How can a nanobody grip a surface that mixes oily side chains with acidic ones and exposed backbone? This site on the Knr4/Smi1-like domain-containing protein, built from helices and loops, poses that problem: burying its hydrophobic groups is favorable, but polar groups that lose their water need new partners.

The target sequence is: MVLCRTGSLQGAANSFHKHMDKPCKGGIQMHALPNRLEEVLKEDIYKREDKGQVNEVINRLGVEVSNTFREFYYRFAGPFWEVHVPYELLDIIDEENNIEYYTIIARKEHGFPNKYLVLTEMTANAVLVLDSVTDKVYSVNFEGGDELLLNGELKESWPTFYMFLKEYFKC

The starting nanobody (VHH) is: QLQLVESGGGLVQAGGSMRLSCAASGSISKRAMGWHRQAPGKQRELVAAIGINDIEYDDSVKGRFTISRDNTKNTVYLQMNSLKVEDTAVYYCARATGADYDLYYWGQGTQVTVSS

Backbone model:
């Protein structure tokens, strides 16, 4: 099994034994994010400058996240808006409206297990929720959908965060 | 408080062209922006919208109108070609607010009148 370290070739230095000169086949970086996403988000305003705060939020929330989730927020700073969806995709670090803030509200106000991360602003109608353990994304209607989610009866809207990003950005 | 100011409207003959501008007092980066219009006695309707990677047009204007944005100037444009009398309306620039699309920030509007 070949291990690739995130964001640095320095991680391979200790593997002088056999893997120093081999790139990871299939590129963990390539499978982590949809192919066209860098082109879609190429403007400097979308670039993440403070990657350390991303890890701090994930640690405070007490979750493990997929490589796709971590790499997306490492590279890109939200929030994000598109025409074909009725919601903002939140940034993980932002002054007011961020994933940590709404996740804590979901835990406190709606009894959500810690594994769930809230991806969008909590409105009267619906919210998008990531299951950090399975990487599934749900659309949760607070007129009963939250109960279905907690009972394990709500069907996911996307099987992975990767597939969610593909649809959100049409890439 | 964000302010949106439309300009460029006026009187034009059918078949003509006109370009509307919407200047914002604050950043419009990372926001969906759009143009709506309201003809006398009718409801306000979406004309065109632009996000990060997508653009949508009402069917009645496809191929004739082009929305664009310049984030460095905080400005959104609507290029209107092949104008028809039925395009006569007040045109409003809008920015989506938060998760509640019913609370768009709106400009004051600019009148477009297409004469036959």
């Amino acid at each position: 099994m070949v291990l690739c370290r995130t964001g640095s070739l320095q991680g391979a230095a200790n593997s002088f034994h056999k893997h120093m000169d081999k790139p990871c086949k299939g590129g963990i970086q390539m499978h982590a994010l949809p192919n066209r996403l860098e082109e879609v988000l190429k403007e400097d305003i979308y670039k993440r400058e403070d990657k350390g705060q991303v890890n701090e939020v994930i640690n405070r929330l007490g979750v493990e996240v997929s490589n796709t989730f971590r790499e997306f927020y490492y590279r890109f700073a939200g929030p994000f808006w598109e025409v074909h969806v009725p919601y903002e995709l939140l940034d993980i670090i932002d002054e007011e409206n961020n994933i940590e803030y709404y996740t804590i509200i979901a835990r406190k106000e709606h009894g959500f297990p810690n594994k769930y991360l809230v991806l969008t602003e909590m409105t009267a109608n619906a919210v998008l929720v990531l299951d950090s353990v399975t990487d599934k994304v749900y659309s949760v209607n607070f007129e009963g959908g939250d109960e279905l989610l907690l009972n394990g009866e709500l069907k996911e809207s996307w099987p992975t965060f990767y597939m969610f990003l593909k649809e959100y950005f049409k890439c | 408080q964000l302010q949106l100011v439309e300009s460029g409207g006026g009187l034009v003959q059918a078949g003509g062209s006109m370009r509307l501008s919407c200047a914002a007092s604050g950043s419009i980066s990372k926001r969906a922006m759009g143009w709506h219009r309201q003809a006398p006695g009718k409801q306000r309707e979406l004309v065109a919208a632009i996000g990060i990677n997508d653009i949508e047009y009402d069917d009645s204007v496809k191929g004739r109108f082009t929305i664009s944005r310049d984030n460095t100037k905080n400005t959104v444009y609507l290029q209107m070609n092949s104008l028809k009398v039925e395009d006569t309306a007040v045109y409003y620039c809008a920015r989506a607010t938060g998760a509640d699309y019913d609370l768009y920030y709106w400009g004051q509007g600019t009148q477009v009148t297409v004469s036959s």

Numbering is sequential along each chain, not by an antibody scheme. All structures and binding effects here are computed predictions, and experiments might show something different. Every substitution is in the binder, and each variant is made from and compared with the best design so far, the current lead.

What happens with Ser29Ala and Ala99Tyr? Ser29, in CDR1, rests against target Ile45, and Ala99, in CDR3, against target Thr123.

Result: Predicted binding is improved, and this variant becomes the current lead. Ala29 stays against target Ile45 and gains a hydrogen bond from its backbone to Tyr46, while Tyr99 meets target Pro86. Aromatic rings often sit well against proline, which may help, although either substitution could account for the gain.

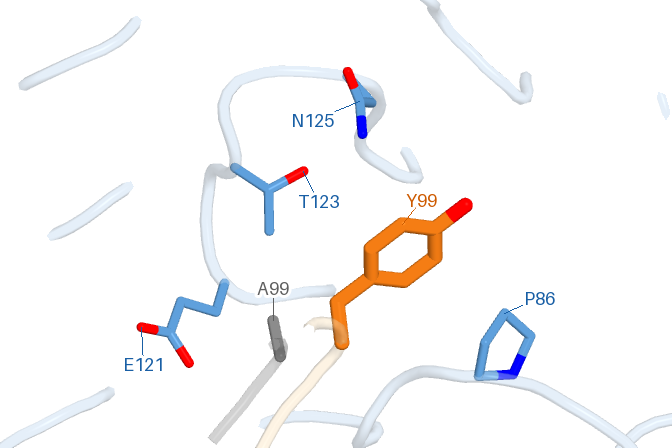
Ala99Tyr, with the old side chain gray, the new one orange, and target Pro86, Glu121, Thr123 and Asn125 blue. Throughout, dashed lines are the polar contacts of just the one model drawn; a bond that most other predictions lack is treated as absent in the text.

How do Ile52Leu, Ile55Leu and Gly98Asn fare? Ile52, in CDR2, nestles among target Leu41, Tyr46 and Phe80, and its backbone hydrogen-bonds to Trp81 and Glu82. Ile55 only grazes target Val83, as Gly98 does Trp81.

Result: Predicted binding is greatly reduced, and no reliable binding arrangement emerges, so there are no new contacts to read. Leucine branches differently from isoleucine and may fit the hydrophobic patch less well, but the other substitutions could contribute.

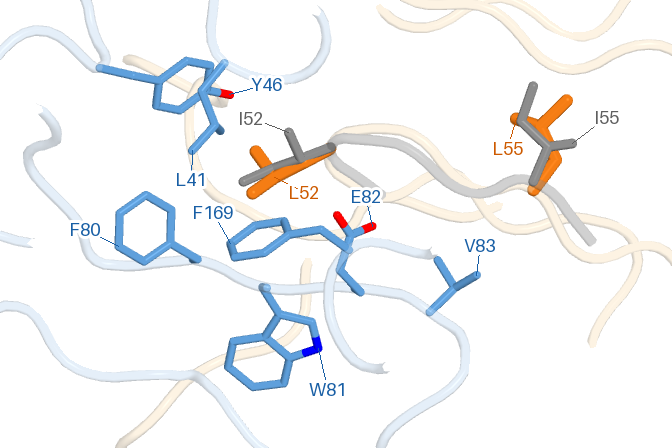
Ile52Leu and Ile55Leu with target Leu41, Tyr46, Phe80 and Val83.

What about Ile52His with Asp54Met? Ile52 occupies that hydrophobic patch. Asp54, despite lying near the like charge of target Glu82, hydrogen-bonds to His84 and to the backbone of Val83 and His84.

Result: The pair is predicted to impair binding severely, leaving the nanobody's position uncertain. Plausibly, histidine is too polar for the patch, while methionine cannot replace aspartate's hydrogen bonds.

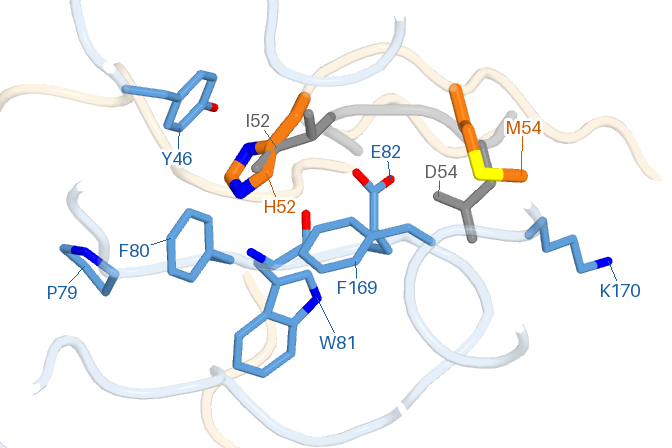
Ile52His and Asp54Met beside target Tyr46, Phe80, Glu82 and Lys170.

What follows from Lys30Val and Gly51Asn? Lys30 lies along target Tyr46, Gly78 and Pro79 and hydrogen-bonds to the backbone of Ile45, Ala77 and Gly78. Gly51 skims target Trp81, Glu82 and Val83.

Result: The predicted effect is strongly negative, with no dependable model of the complex. Valine lacks lysine's reach and its amino group, a good partner for backbone carbonyls, and asparagine may crowd position 51.

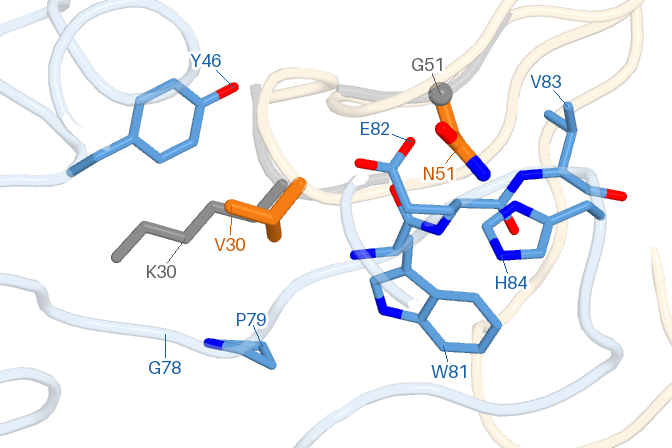
Lys30Val and Gly51Asn, overlaid on the earlier design's pose, with target Tyr46, Gly78, Trp81 and Val83.

How does binding respond to Ala29Thr and Asp54Asn? Ala29 touches target Ile45, and Asp54 bonds to the target loop at Val83 and His84.

Result: The variant is predicted to be highly deleterious and cannot be placed with confidence. Asparagine would remove the repulsion with target Glu82, so the loss suggests either that the carboxylate matters more as a hydrogen-bond acceptor or that threonine suits position 29 poorly.

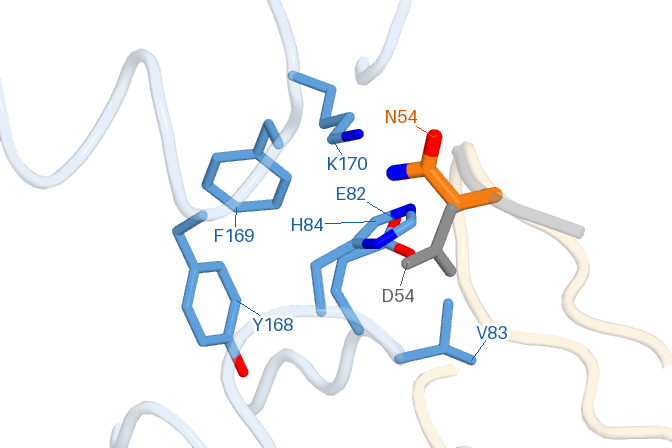
Asp54Asn among target Glu82, Val83, His84 and Lys170.

What do Gly51Lys, Ile52Pro and Gly98Ile do together? Both glycines brush target Trp81, while Ile52 pairs with it backbone to backbone.

Result: Predicted binding is sharply reduced, and the bound geometry is unresolved. Proline has no backbone NH and restricts the chain, which could disrupt that pairing. Replacing the glycines may also strain their loops.

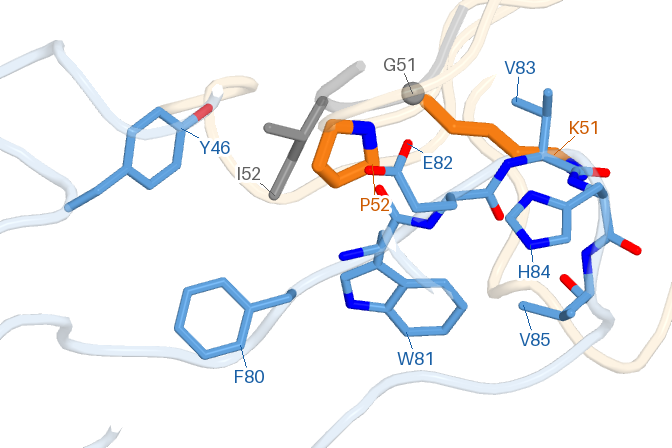
Ile52Pro and Gly51Lys, superimposed on the earlier design's pose, near target Tyr46, Phe80, Trp81 and Glu82.

What if Lys30Asn accompanies Ile52Leu? Both original residues touch target Tyr46, and Lys30 also reaches the target backbone around Gly78.

Result: The predicted effect is large and negative, and no trustworthy complex appears. Asparagine can donate hydrogen bonds but is probably too short to stand in for lysine. Leucine at 52 again comes with a loss, though never tested alone.

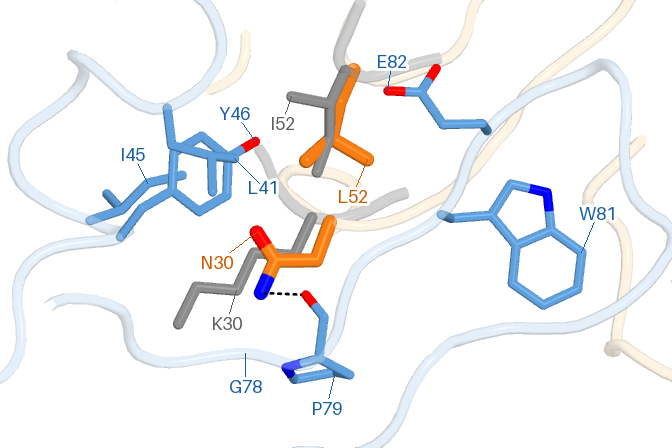
Ile52Leu and Lys30Asn with target Leu41, Ile45, Tyr46 and Gly78.

Where do Ile52Thr and Asn53Ile take the design? Ile52 contacts target Leu41, Tyr46 and Phe80, while Asn53 touches target Val40 and hydrogen-bonds to the backbone of Phe169.

Result: They are predicted to impair binding greatly, with no clear docking position. Threonine keeps isoleucine's branching but offers less hydrophobic surface, and isoleucine at 53 has no polar side-chain group. Either could explain the loss.

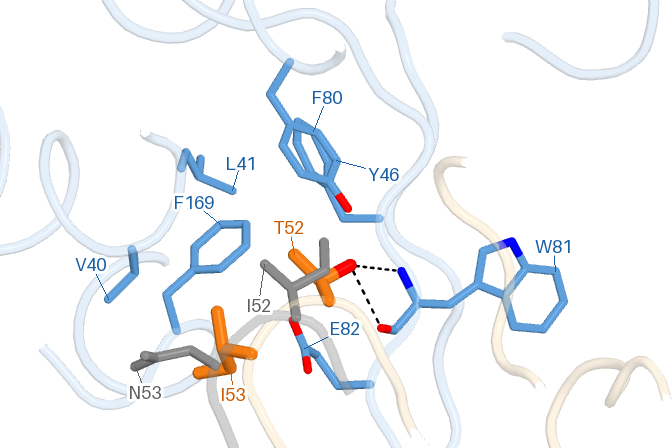
Ile52Thr and Asn53Ile beside target Val40, Tyr46, Phe80 and Phe169.

What comes of Ile50Leu and Ile52Phe? Ile50 has only glancing contact with target Val83, whereas Ile52 lies against the target's Tyr46 and Phe80 rings.

Result: Predicted binding is much reduced, and the interface cannot be modelled reliably. Both replacements are hydrophobic, so shape is the likelier problem, perhaps because a phenyl ring is too bulky here.

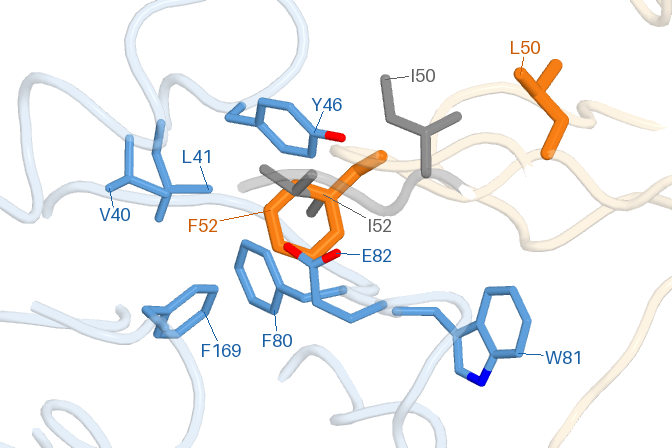
Ile52Phe and Ile50Leu near target Leu41, Tyr46, Phe80 and Trp81.

And Ala29Ile with Asp54Met? Ala29 sits against target Ile45, and Asp54 engages target Glu82, Val83 and His84.

Result: This combination is predicted to be strongly deleterious, without a convincing bound structure. Losing aspartate's hydrogen bonds would fit the earlier variants at 54, although a branched residue at 29 remains another suspect.

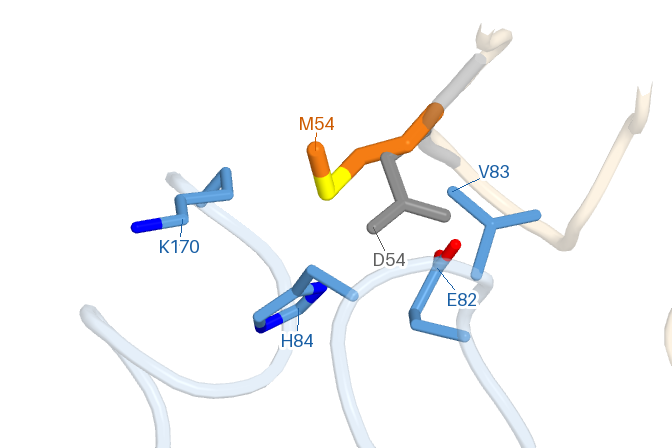
Asp54Met with target Glu82, Val83, His84 and Lys170.

What is the effect of Asn53Ser, Thr97Ile and Tyr99Ser? Asn53 contacts target Val40 and Phe169, Thr97 grazes target Trp81, and Tyr99 leans on target Pro86.

Result: Predicted binding is essentially unchanged, and the current lead stays. Ser53 preserves asparagine's contacts and adds a hydrogen bond to target Glu82. Ile97 finds no lasting partner, and Ser99 trades target Pro86 for hydrogen bonds with Glu121. Gains and losses may cancel, or each may be small.

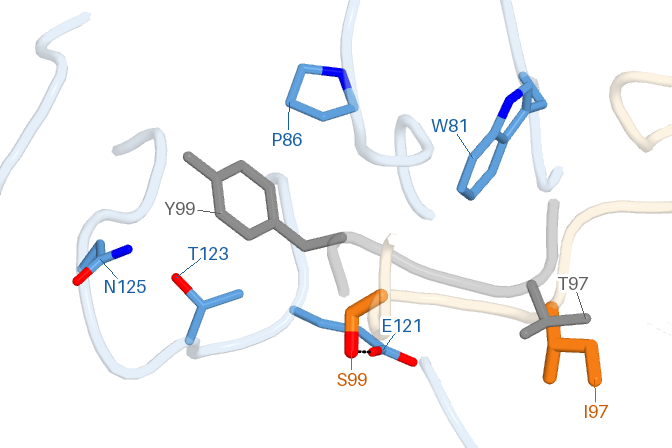
Tyr99Ser and Thr97Ile near target Trp81, Pro86 and Glu121.

How about Arg31Tyr, Thr97Ser and Leu103Arg? Arg31 lies against target Trp81, Thr97 just reaches the same residue, and Leu103 has no consistent contact with the target.

Result: The predicted effect is positive, and all three substitutions enter the current lead. Tyr31 contacts target Pro79 and Trp81, Arg103 forms a salt bridge with target Glu121, and Ser97 remains peripheral. Elsewhere, Lys30 gains a backbone pairing with target Trp81, and Asp54 meets target Lys170. Aromatic packing and charge pairing are both plausible causes, but they cannot be separated.

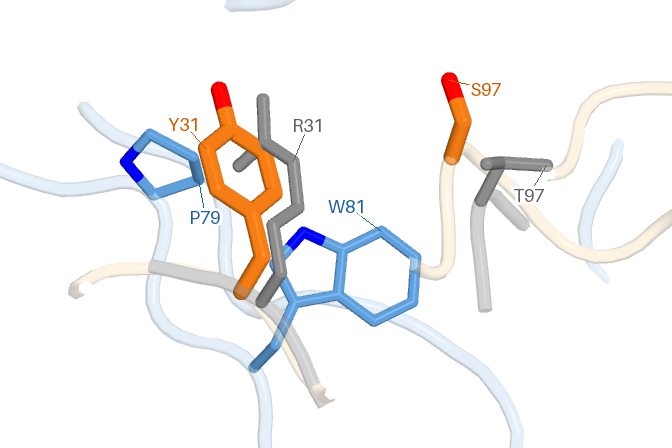
Arg31Tyr and Thr97Ser beside target Pro79 and Trp81.

What happens when CDR1 receives Ala29Tyr, Lys30Ile and Tyr31Val? Ala29 touches target Ile45 and Tyr46, Lys30 bonds to the target backbone at Ala77 and Gly78, and Tyr31 covers target Pro79 and Trp81.

Result: The trio is predicted to impair binding heavily, and its placement is uncertain. Losing both lysine's amino group and the ring at 31 probably weakens this loop's hold.

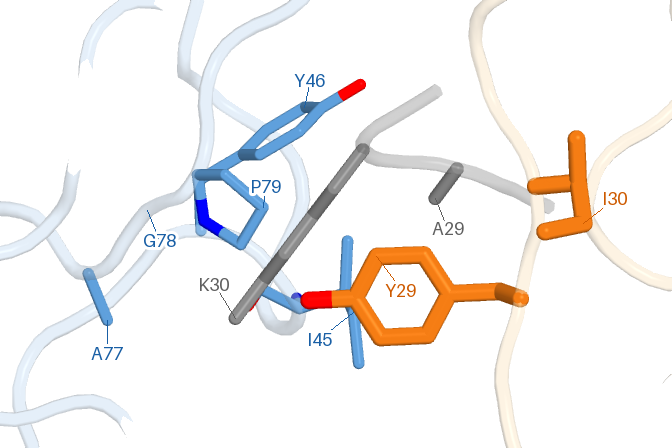
Lys30Ile and Ala29Tyr, overlaid on the earlier design's pose, with target Ile45, Tyr46, Ala77 and Gly78.

What do Ala32Phe and Asp54Lys bring? Ala32 lightly contacts target Trp81, Glu82 and Val83, while Asp54 bonds to that loop's backbone and touches target Lys170.

Result: Predicted binding is greatly reduced, with no credible complex to inspect. Lysine might complement target Glu82, but it cannot accept hydrogen bonds as aspartate does and may repel Lys170. Phenylalanine could also overfill the space at 32.

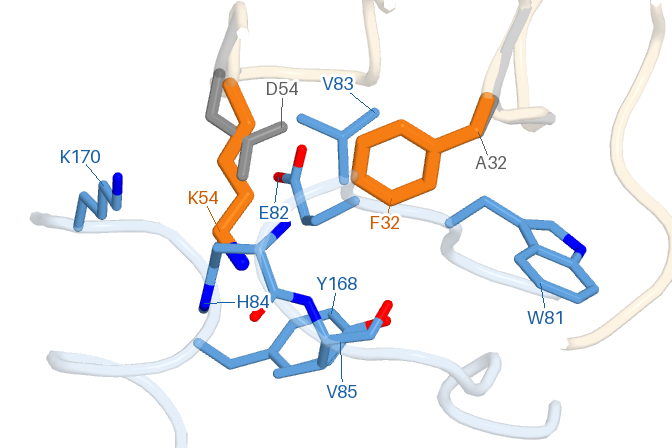
Asp54Lys and Ala32Phe, superimposed on the earlier design's pose, near target Trp81, Glu82, Val83 and Lys170.

How does Ala29Tyr fare alongside Tyr99Leu? Ala29 rests on target Ile45 and Tyr46, and Tyr99 now touches target Pro86 and Asn125.

Result: Predicted binding is reduced, though less drastically. Tyr29 retains alanine's contacts, while Leu99 keeps target Pro86 but loses Asn125. Lys30 loses its contact with target Ile45 and its bond to Ala77, and the Asp54 backbone loses its bond to target Glu82. The substitutions may therefore shift how the nanobody sits.

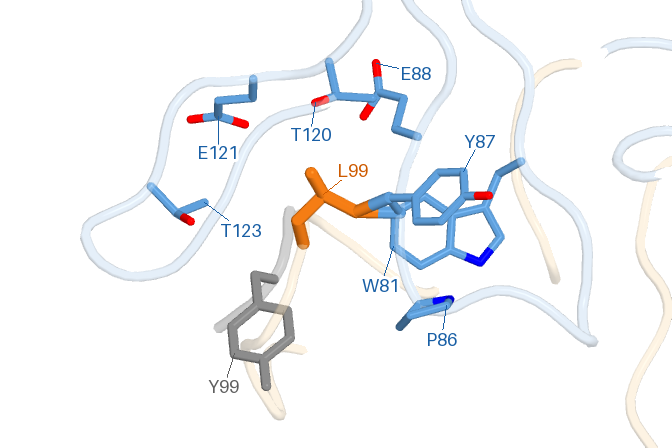
Tyr99Leu among target Trp81, Pro86, Glu121 and Thr123.

What about Lys30Thr with Ile50Tyr? Lys30 runs past target Ile45, Tyr46 and Pro79 and bonds to Ala77 and Gly78, while Ile50 skims target Val83.

Result: The predicted effect is strongly negative, and the binding mode is unresolved. Like the other replacements at 30, threonine is short and uncharged, which may be the problem, although tyrosine's bulk at 50 could contribute.

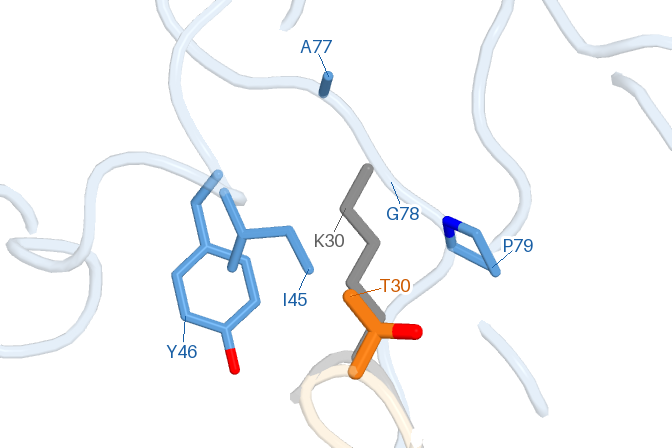
Lys30Thr beside target Ile45, Tyr46, Ala77, Gly78 and Pro79.

What follows from Asp54Trp and Ile55Met? Asp54 hydrogen-bonds to the backbone of target Val83 and His84, and Ile55 sits at the fringe of Val83.

Result: The pair is predicted to be severely deleterious, yielding no reliable geometry. A large indole is unlikely to reproduce the bonds of a compact carboxylate, which every replacement at 54 has lacked.

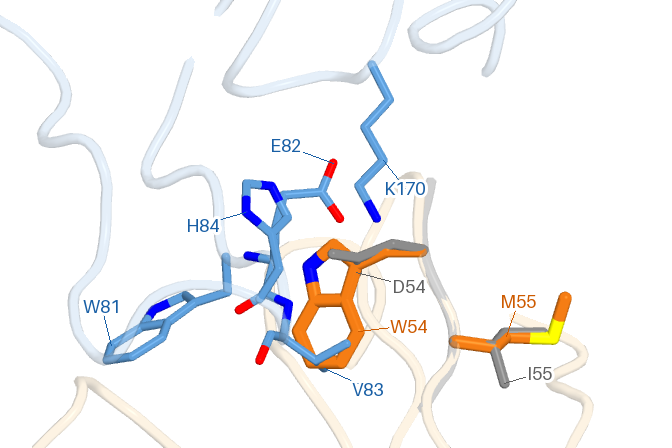
Asp54Trp and Ile55Met, overlaid on the earlier design's pose, with target Glu82, Val83, His84 and Lys170.

How does the design respond to Ala32Val and Asn53Ser? Ala32 only brushes target Trp81, Glu82 and Val83, while Asn53 touches target Val40 and bonds to Glu82 and Phe169.

Result: The pair is predicted to improve binding and is carried forward. Val32 sits snugly against target Trp81, Glu82 and Val83. Ser53 keeps the earlier contacts, adding a side-chain hydrogen bond to target Glu82 and packing against Phe169, although Ile52 loses touch with target Leu41. Since Ser53 also appears in a neutral variant, valine filling a small gap is an attractive explanation, but neither substitution is isolated.

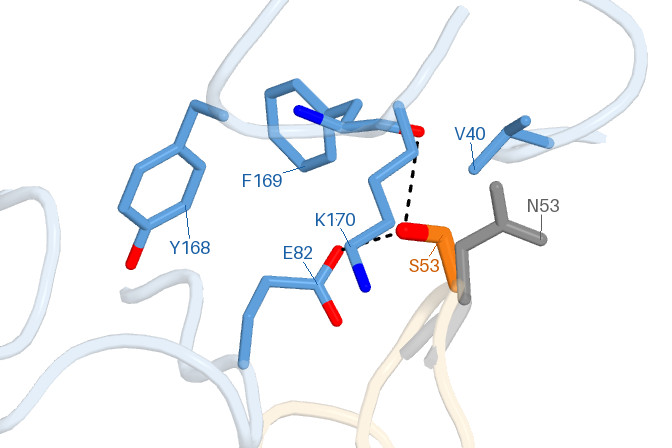
Asn53Ser with target Val40, Glu82 and Phe169.

This variant is the best overall, carrying Ser29Ala, Arg31Tyr, Ala32Val, Asn53Ser, Thr97Ser, Ala99Tyr and Leu103Arg. Its predicted binding is greatly improved over the start, and its interface is modelled with confidence.

Its sequence is: QLQLVESGGGLVQAGGSMRLSCAASGSIAKYVMGWHRQAPGKQRELVAAIGISDIEYDDSVKGRFTISRDNTKNTVYLQMNSLKVEDTAVYYCARASGYDYDRYYWGQGTQVTVSS

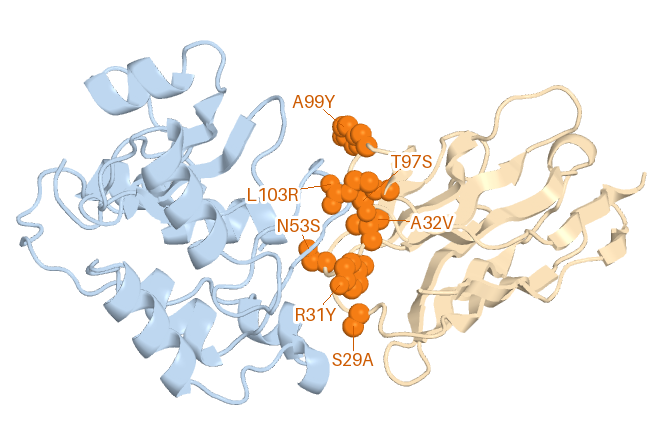
The whole final complex, with the target pale blue, the binder pale orange and side chains that differ from the start as orange spheres.

What, then, does this target want from a binder? The predictions favor a core of Lys30, Ile52 and Asp54: a long amine-tipped chain reaching the target backbone at Ala77 and Gly78, a branched hydrophobe against target Tyr46 and Phe80, and a compact carboxylate bonding to the target backbone at Val83 and His84. Every large predicted loss involves at least one of these positions, although always with another substitution.

Around that core, the predictions favor, in combination, a small residue at 29, an aromatic ring at 31 against target Trp81, a modest hydrophobe at 32, and a small hydrogen-bonding residue at 53. In CDR3 they favor tyrosine at 99 against target Pro86 and a positive charge at 103 facing target Glu121. They argue against shortening Lys30, reshaping Ile52 even to leucine, or replacing Asp54 merely because a like charge lies nearby. With less certainty, they also discourage bulky side chains at 29, 32 and 51.